The target is the lipase modulator from Roseateles, possibly a single domain of it.

Target sequence: MDEATRLDVEKLFSLNEPAARVRKQRMLEASLPPDAAREFAALMSRYDHYQEAQFQQLPPGEAAHSRADAMAQFDRLRALRVQYFGALLAERLYGAEEAQQLKLLAQFPIDPRP

Starting nanobody, numbered sequentially along the chain: QVQLQESGGGLVQPGGSLRLSCAASGRTSGILAMSWFRQAPGKEREFVAVALVGINANFYADSVQGRFTVSRDDAKNTVYLQMNSLKPEDTAVYYCAIVQFRDRDSTYTYWGQGTQVTVSA

Computed backbone of the complex, before any changes:
Amino acid sequence: MDEATRLDVEKLFSLNEPAARVRKQRMLEASLPPDAAREFAALMSRYDHYQEAQFQQLPPGEAAHSRADAMAQFDRLRALRVQYFGALLAERLYGAEEAQQLKLLAQFPIDPRP
Amino acid sequence: QVQLQESGGGLVQPGGSLRLSCAASGRTSGILAMSWFRQAPGKEREFVAVALVGINANFYADSVQGRFTVSRDDAKNTVYLQMNSLKPEDTAVYYCAIVQFRDRDSTYTYWGQGTQVTVSA
């Protein structure tokens, strides 16, 4: 399971219609051996629960304006990913993107000096 | 593979306001940051503001803090720069830039062609 697989799962959840997502999920599962189909369905369910938890714990709102607040939000998101996927899978699914997000946080000006 | 269309520049008096827009089109998945830079005649390009995507954080250069506001419309893949209390020192070509996550450990930065903002009495 790697970042390419996570991107494929994210594409499924980006479909505007829930029925279209269910149809595509079922088509993909039908193309797999039974054990692999069960693992894929379990991943989809974990992703669905993670996505709901993310909206509840990191709801849309005003953007963070300090590096400290942005890092706190990032740490909360990473902790949520570890909670729902475990450390090893979360690293394989999200590690490369998270490394780039950390680089971006470091590139931009930090909070005004005291 | 990503095209940027900037608009909203112009001539304005000191104390006035302008709103810049930058719409991204093409392969827009994986955008991590949408930002504004500016370059005044005889000066180096400098950072103005950034809207980070995902983490949802906005940062500003000290020289514009409190006067400029960056915002996003994710449905339109568009970033805005609301510029209030404009000063002659804000006169510059303003550039939109986006950072897109690529596969594995890389990103790519796309730049717009720029839009002129002139602040003069």

All structures here are computed, and every verdict on binding is a prediction drawn from a modeled interface, not a measurement.

## Design 1: N58T and V99T

In the binder's CDR2, N58 rests against target A63 and shares a backbone hydrogen bond with A64. V99, in CDR3, lies against target L104. Both become threonine, and predicted binding is essentially unchanged, so the starting nanobody remains the parent sequence.

T58 keeps the asparagine's contacts and adds a hydrogen bond to target H65, while T99 still meets L104. Threonine has nearly the shape of valine, and the bond to A64 uses only main-chain atoms, which may explain why so little changes.

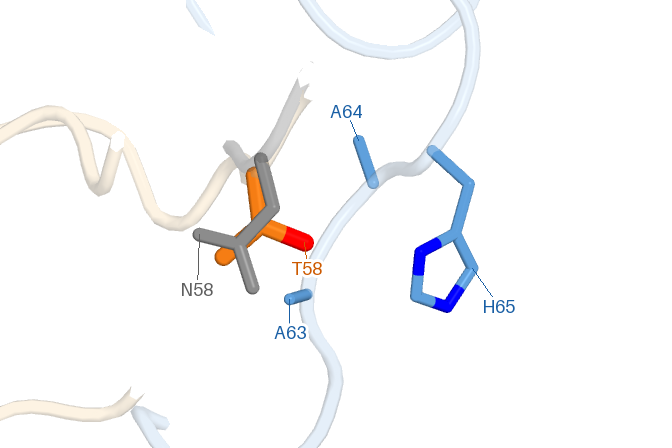
N58T beside target A63, A64 and H65, with the old side chain in gray, the new one in orange and target residues in blue. In every panel, a dashed line is a polar contact in that particular model; the text counts only contacts that most of the models share.

## Design 2: N58T

The same CDR2 change is made alone, replacing the asparagine that meets target A63 and A64. Again there is neither a predicted gain nor a loss, and the parent sequence stays.

The hydrogen bond to target H65 reappears, and the backbone of binder N56 bonds to target Q73. These additions bring no evident benefit, perhaps because polar groups at an edge trade bonds with water for bonds with protein at little net profit.

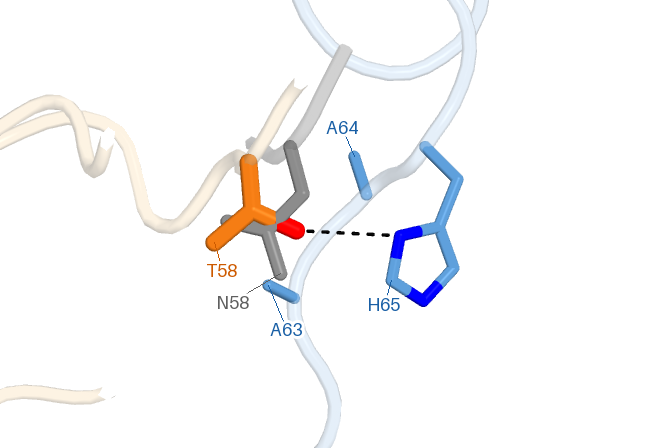
N58T with target A63, A64 and H65.

## Design 3: G54R and D105Y

Binder G54, in CDR2, has no lasting contact with the target, and D105, in CDR3, only grazes target Q100. Replacing them with arginine and tyrosine gives a predicted gain, and this design becomes the parent sequence.

R54 forms salt bridges with target E10 and E97 and lies along E97 and Q101, although it also comes near the positively charged R6. Y105 merely brushes target Q100 and K103. The pose shifts, with binder I55 reaching target Q73 and binder R104 pairing with target E91. An arginine that spans acidic residues on the target's helices is the more plausible source of the gain, but the two changes are not tested apart.

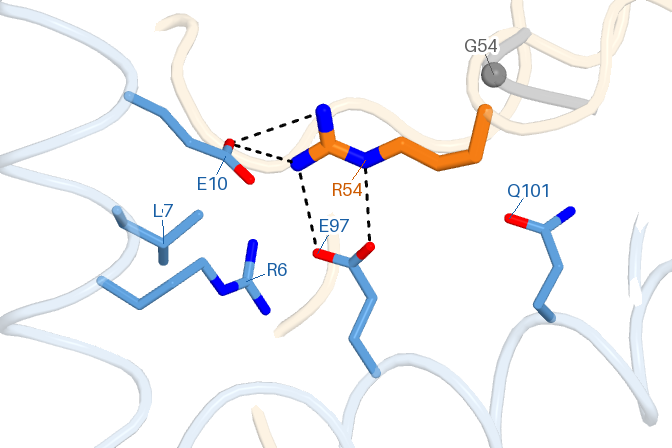
G54R among target R6, L7, E10, E97 and Q101.

## Design 4: N58D and R104L

Binder N58, next to target A63 and A64, becomes aspartate. Leucine replaces CDR3 residue R104, which has a salt bridge to target E91, a contact with A96 and a backbone hydrogen bond to Q100. The result is a predicted loss, and neither change is kept.

L104 of the binder retains only the contact with A96. D58 holds the backbone bond to A64 and adds one to H65, but leaves A63. Both changes make the binder more negative against a site rich in glutamate, so either could contribute, as could the missing salt bridge itself.

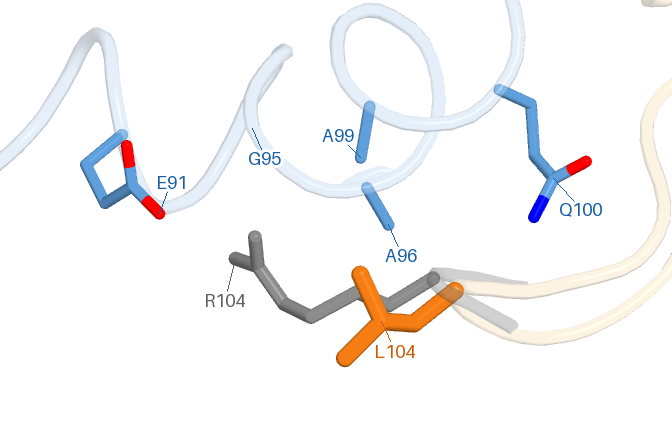
R104L near target E91, A96 and Q100.

## Design 5: I55H

Binder I55, in CDR2, sits among target A70, Q73, F74, Q101 and L105. With histidine here, the design shows a predicted loss against the parent sequence, so isoleucine stays.

H55 reaches most of the same residues but no longer meets Q73, and neighboring R54 moves close to the like-charged target R81. The likely problem is chemical fit: A70, F74 and L105 form a nonpolar recess that should suit a branched hydrocarbon better than a flat ring with nitrogens that need hydrogen-bond partners.

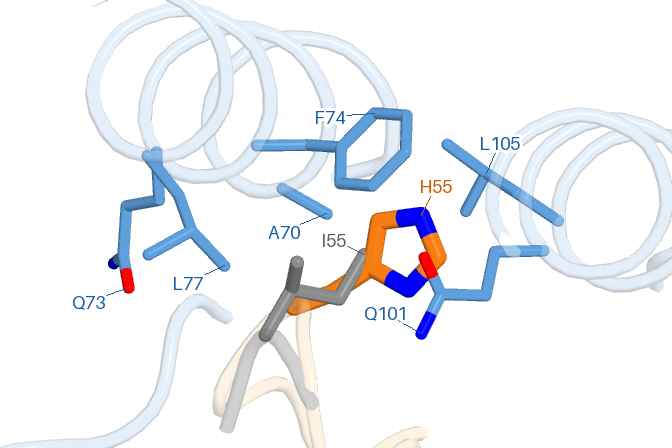
I55H with target A70, Q73, F74, L77, Q101 and L105.

## Design 6: I55R and F59I

Arginine now replaces I55 in the recess around target F74. Binder F59, which lies against target H65 and S66 at the far end of CDR2, becomes isoleucine. A large predicted loss follows, and the parent sequence is retained.

The model cannot place this binder reliably, so there are no new contacts to read. Burying a charge beside F74 would be costly, in keeping with the histidine result, but removal of the ring at position 59 may share the blame.

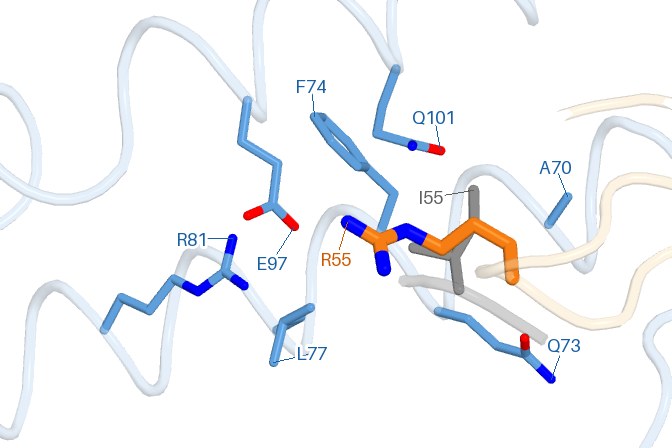
I55R with target A70, Q73, F74, L77 and R81.

## Design 7: L32G and F59S

In CDR1, binder L32 lies across target E97, Q100 and L104, while F59 meets target H65 and S66. They are shortened to glycine and serine. This design suffers a large predicted loss and is set aside.

No dependable binding arrangement emerges. Both changes remove nonpolar surface, at separate parts of the interface, and glycine may also loosen CDR1. Their individual costs cannot be separated.

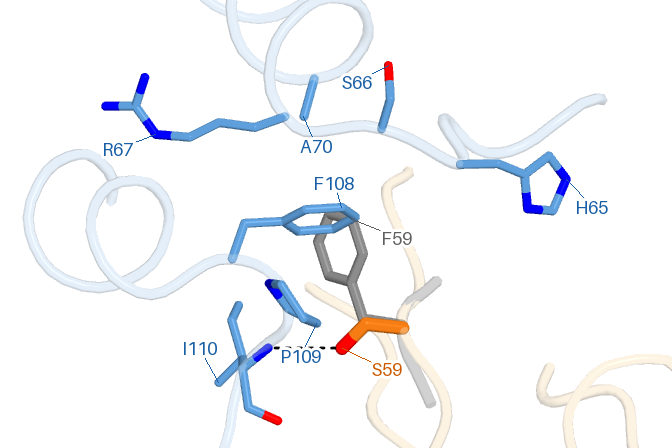
F59S with target H65, S66, R67, A70, F108 and P109.

## Design 8: V50R

Binder V50, at the base of CDR2, touches target F108. Changing it to arginine yields a predicted gain, and R50 joins R54 and Y105 in the parent sequence.

R50 gives up F108, contacts P109 and hydrogen-bonds to the backbone of Q107. Here a target helix ends, leaving carbonyl groups available that a long, positive hydrogen-bond donor can reach and valine cannot. That probably underlies the gain, although CDR3 also adjusts: F101 picks up target L7 and leaves Q100, and R104 swaps its salt bridge from target E91 to E3.

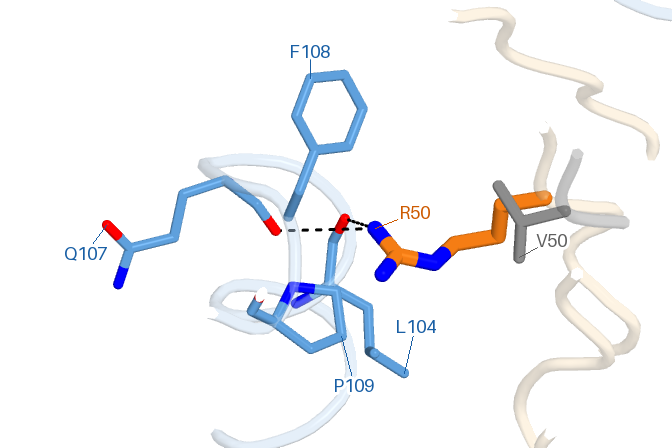
V50R beside target L104, Q107, F108 and P109.

## Design 9: N56Q

Binder N56, in CDR2, hydrogen-bonds to the backbone of target G61, touches A63, and uses its own backbone to bond with A64 and Q73. Lengthening it to glutamine leaves predicted binding level with the parent sequence, and the change is not carried forward.

Q56 preserves these interactions and extends to target P59 and P60. Meanwhile binder F59 loses target H65 and S66, and R104 loses its salt bridge to E3. The target loop seems to accept either amide, with the longer reach possibly offset by the losses elsewhere.

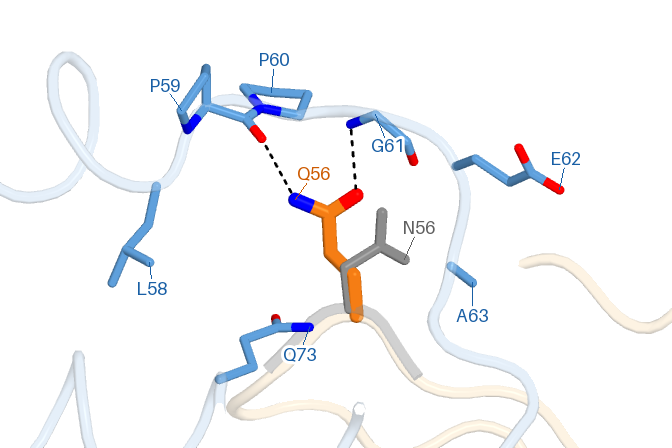
N56Q along target P59, P60, G61 and A63, with Q73 also shown.

## Design 10: N58I and F59H

Isoleucine replaces binder N58, beside target A63 and A64. Histidine replaces F59, which in the current parent sequence touches target H65, S66, R67 and A70. Together they produce a predicted gain, and both are adopted.

I58 keeps the contacts with A63 and A64 and adds a backbone hydrogen bond to H65. H59 faces a different stretch of the target, Q107, F108 and P109. A branched residue at 58 may favor the extended backbone that pairs with the target loop, though branched threonine alone did not help. The smaller ring at 59 may also fit well beside F108. Neither change can take the credit by itself.

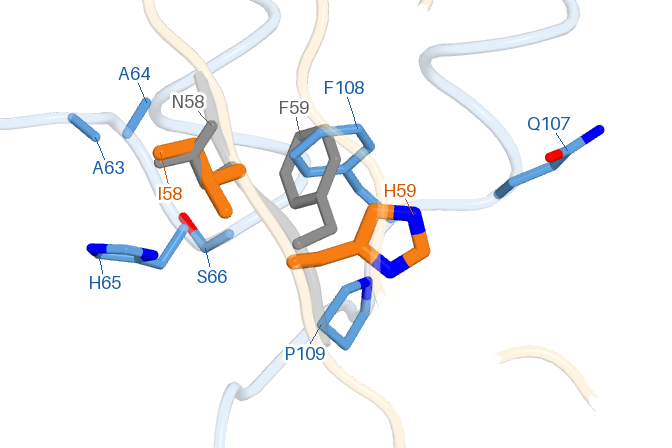
N58I and F59H with target A63, A64, H65, Q107, F108 and P109.

## Design 11: L52I and D103T

Binder L52, in CDR2, nestles against target L104, L105 and F108, whereas D103, in CDR3, has only a glancing contact with target E3. They become isoleucine and threonine. The pair brings a predicted loss, leaving the parent sequence in place.

I52 keeps L105 and F108 but misses L104, and binder A33 loses L104 too. T103 only skims target A96 and Q100. Moving the branch closer to the backbone may spoil the fit on this nonpolar patch, although an effect of D103T cannot be excluded.

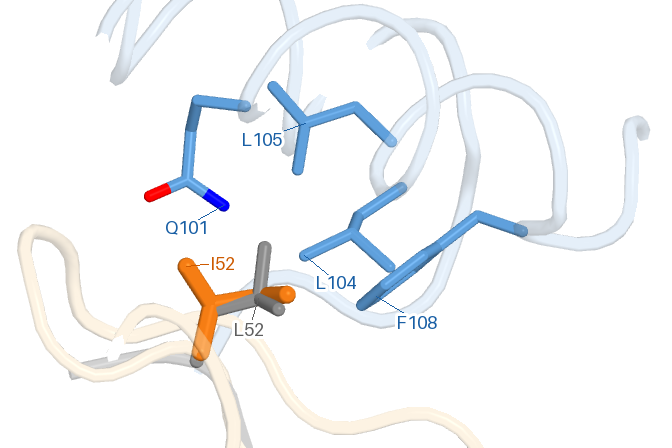
L52I against target Q101, L104, L105 and F108.

## Design 12: I58E and F101D

Binder I58 runs alongside target A63 to H65, and F101, in CDR3, covers target E3, L7, A96 and E97. Both are made acidic. The predicted loss is large, and both changes are dropped.

E58 still has its backbone bond to A64 and touches A63 and H65. D101 loses L7 and A96 and places a negative charge near target E3 and E97, while binder V99 leaves target L104. Repulsion and lost nonpolar contact at 101 offer the clearest explanation, but E58 may add to the cost.

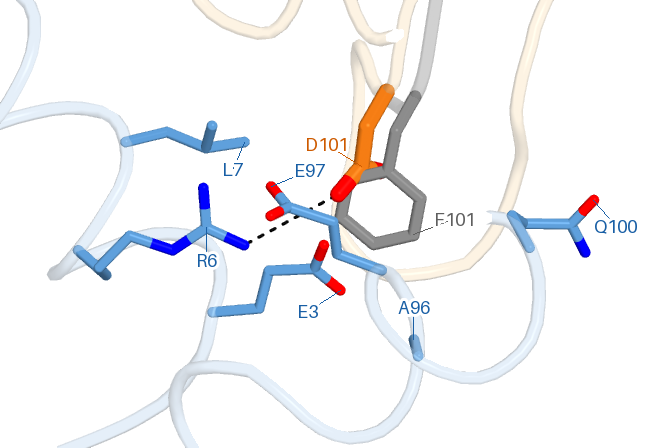
F101D among target E3, R6, L7, A96, E97 and Q100.

## Design 13: L52W

Tryptophan takes the place of binder L52 on the patch formed by target L104, L105 and F108. The outcome is a predicted loss, so leucine remains.

W52 touches the same residues, but its neighbors lose ground: binder A33 leaves target L104, R50 loses its hydrogen bond to Q107, and R54 leaves Q101. New contacts from binder R104 do not make up the difference. The bulky ring probably holds the surrounding surfaces apart. Together with the isoleucine design, this suggests that shape matters here as well as hydrophobicity.

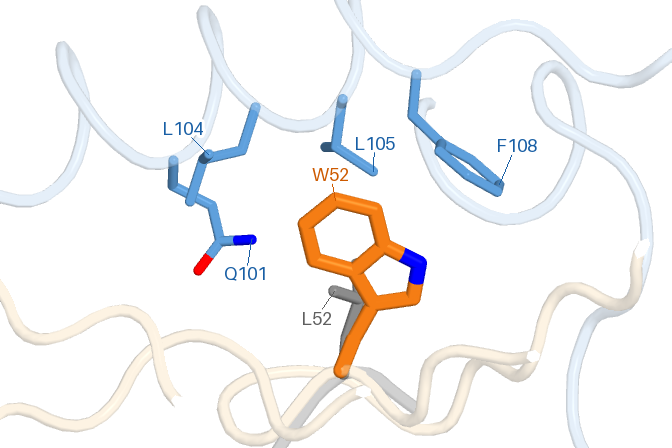
L52W with target Q101, L104, L105 and F108.

## Design 14: V99T

Binder V99, which touches target L104, becomes threonine, this time alone. Predicted binding holds steady, and the parent sequence keeps its valine.

T99 maintains the contact, and nothing else at the interface changes. As in design 1, a small branched side chain seems sufficient, with the hydroxyl neither helping nor hurting.

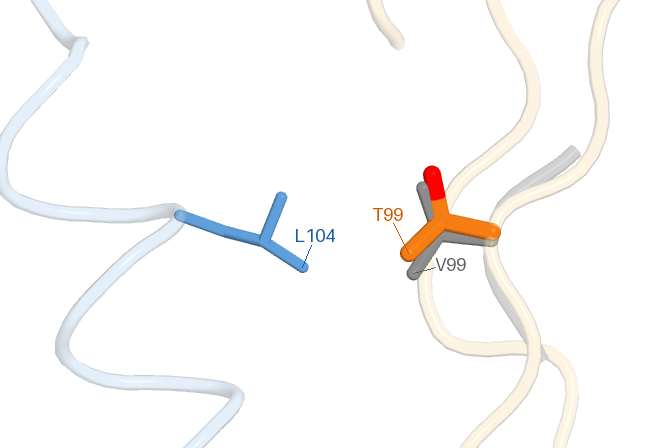
V99T next to target L104.

## Design 15: S29N and F101L

In CDR1, binder S29 lightly brushes target K11, and in CDR3, F101 spans target E3, L7, A96 and E97. Substituting asparagine and leucine leads to a predicted loss, and the parent sequence is unchanged.

L101 keeps E3, A96 and E97 and gains Q100, but it no longer reaches L7, which N29 now touches. Binder V99 again loses target L104. Both replacements of F101 give up L7, suggesting that the ring's reach matters, although each came with a second change.

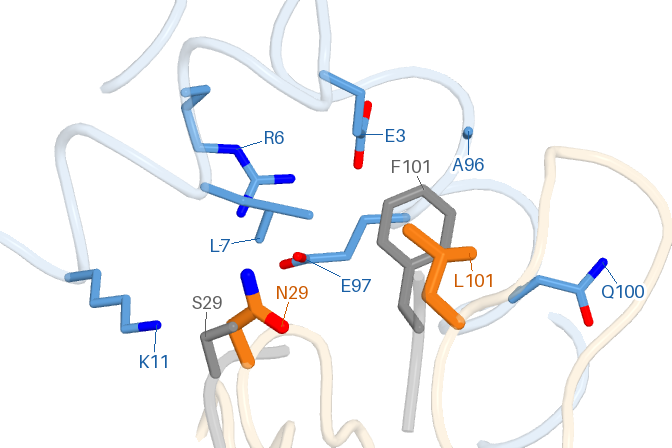
F101L and S29N with target E3, L7, K11, A96, E97 and Q100.

## Design 16: L32Y

Binder L32, lying against target E97, Q100 and L104, is enlarged to tyrosine. This single change causes a large predicted loss and is not kept.

The model finds no trustworthy placement for the binder. L32 sits directly against a target helix, where a longer, rigid ring may have no room. Since the design with glycine here also fared poorly, a medium-sized nonpolar residue appears to suit the space.

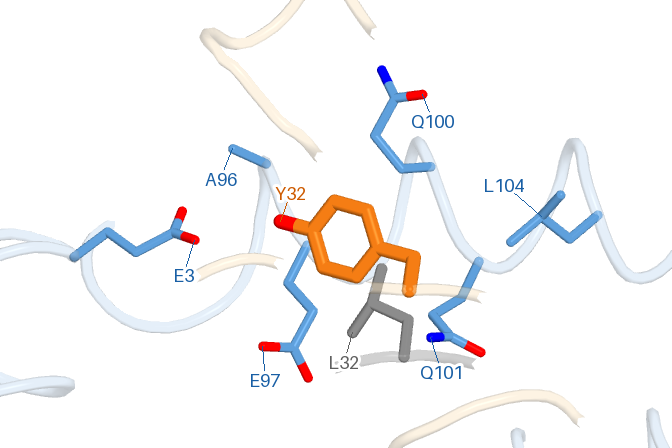
L32Y with target E97, Q100, Q101 and L104.

## Design 17: L52P and N56L

Proline replaces binder L52, which meets target L104, L105 and F108. Leucine replaces N56, which engages target G61, A63, A64 and Q73. The design comes out with a large predicted loss, and the parent sequence stands.

Its position on the target is too uncertain for contacts to be assigned. Proline could distort CDR2 while covering less of the nonpolar patch, and leucine cannot make the side-chain hydrogen bond to G61 that both amides supply. Either could be responsible.

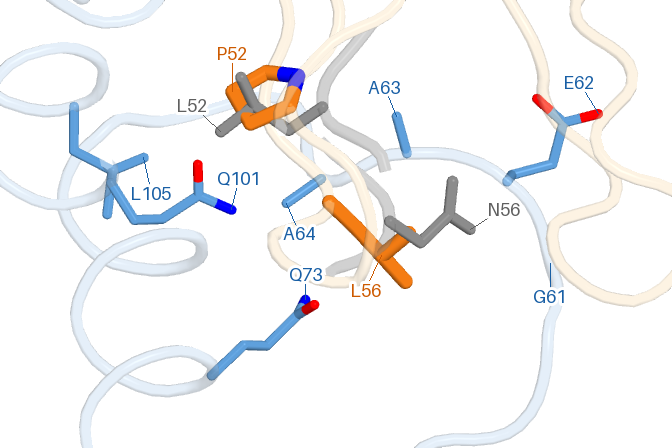
L52P and N56L with target G61, A63, A64, Q73, Q101 and L105.

## The best design and what the target favors

Design 10 is the best overall, with a large predicted gain over the starting nanobody and a confidently modeled interface. It carries V50R, G54R, N58I, F59H and D105Y.

Final sequence: QVQLQESGGGLVQPGGSLRLSCAASGRTSGILAMSWFRQAPGKEREFVARALVRINAIHYADSVQGRFTVSRDDAKNTVYLQMNSLKPEDTAVYYCAIVQFRDRYSTYTYWGQGTQVTVSA

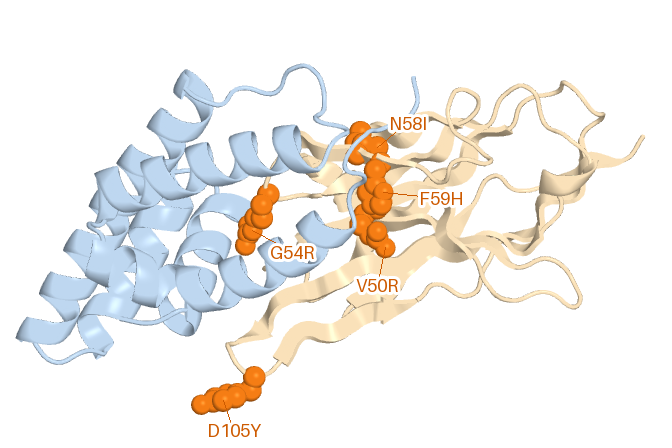
The final complex, with the target in pale blue, the binder in pale orange and side chains that differ from the start as orange spheres.

The predictions favor closely fitted nonpolar residues against the target's helices. Binder L32 and L52 cover the area around target L104, L105 and F108, and I55 fills the recess of A70, F74 and L77. Single changes show that a larger ring at 32 or 52, or a polar ring at 55, is best avoided. Phenylalanine at 101 seems suited to spanning target L7 and A96, while position 99 accepts valine or threonine.

Around that core, the predictions favor long, positive side chains with specific partners: R50 at target Q107 and, with less direct evidence, R54 between E10 and E97. Every design that adds an acidic residue shows a predicted loss, always with a second change present, and the neighborhood of target E3 and E97 looks especially unsuitable for one. Acid does have a place elsewhere, as framework D62 pairs with target R113 in the final model.

Along the target loop from G61 to H65, the favored arrangement is backbone pairing through binder positions 56 and 58, with an amide side chain at 56 and the combination of I58 and H59, whose ring rests by target F108 and P109. Extra contacts alone do not ensure a predicted gain, so the most promising changes are those that reach a complementary group while leaving this pairing and the nonpolar core undisturbed.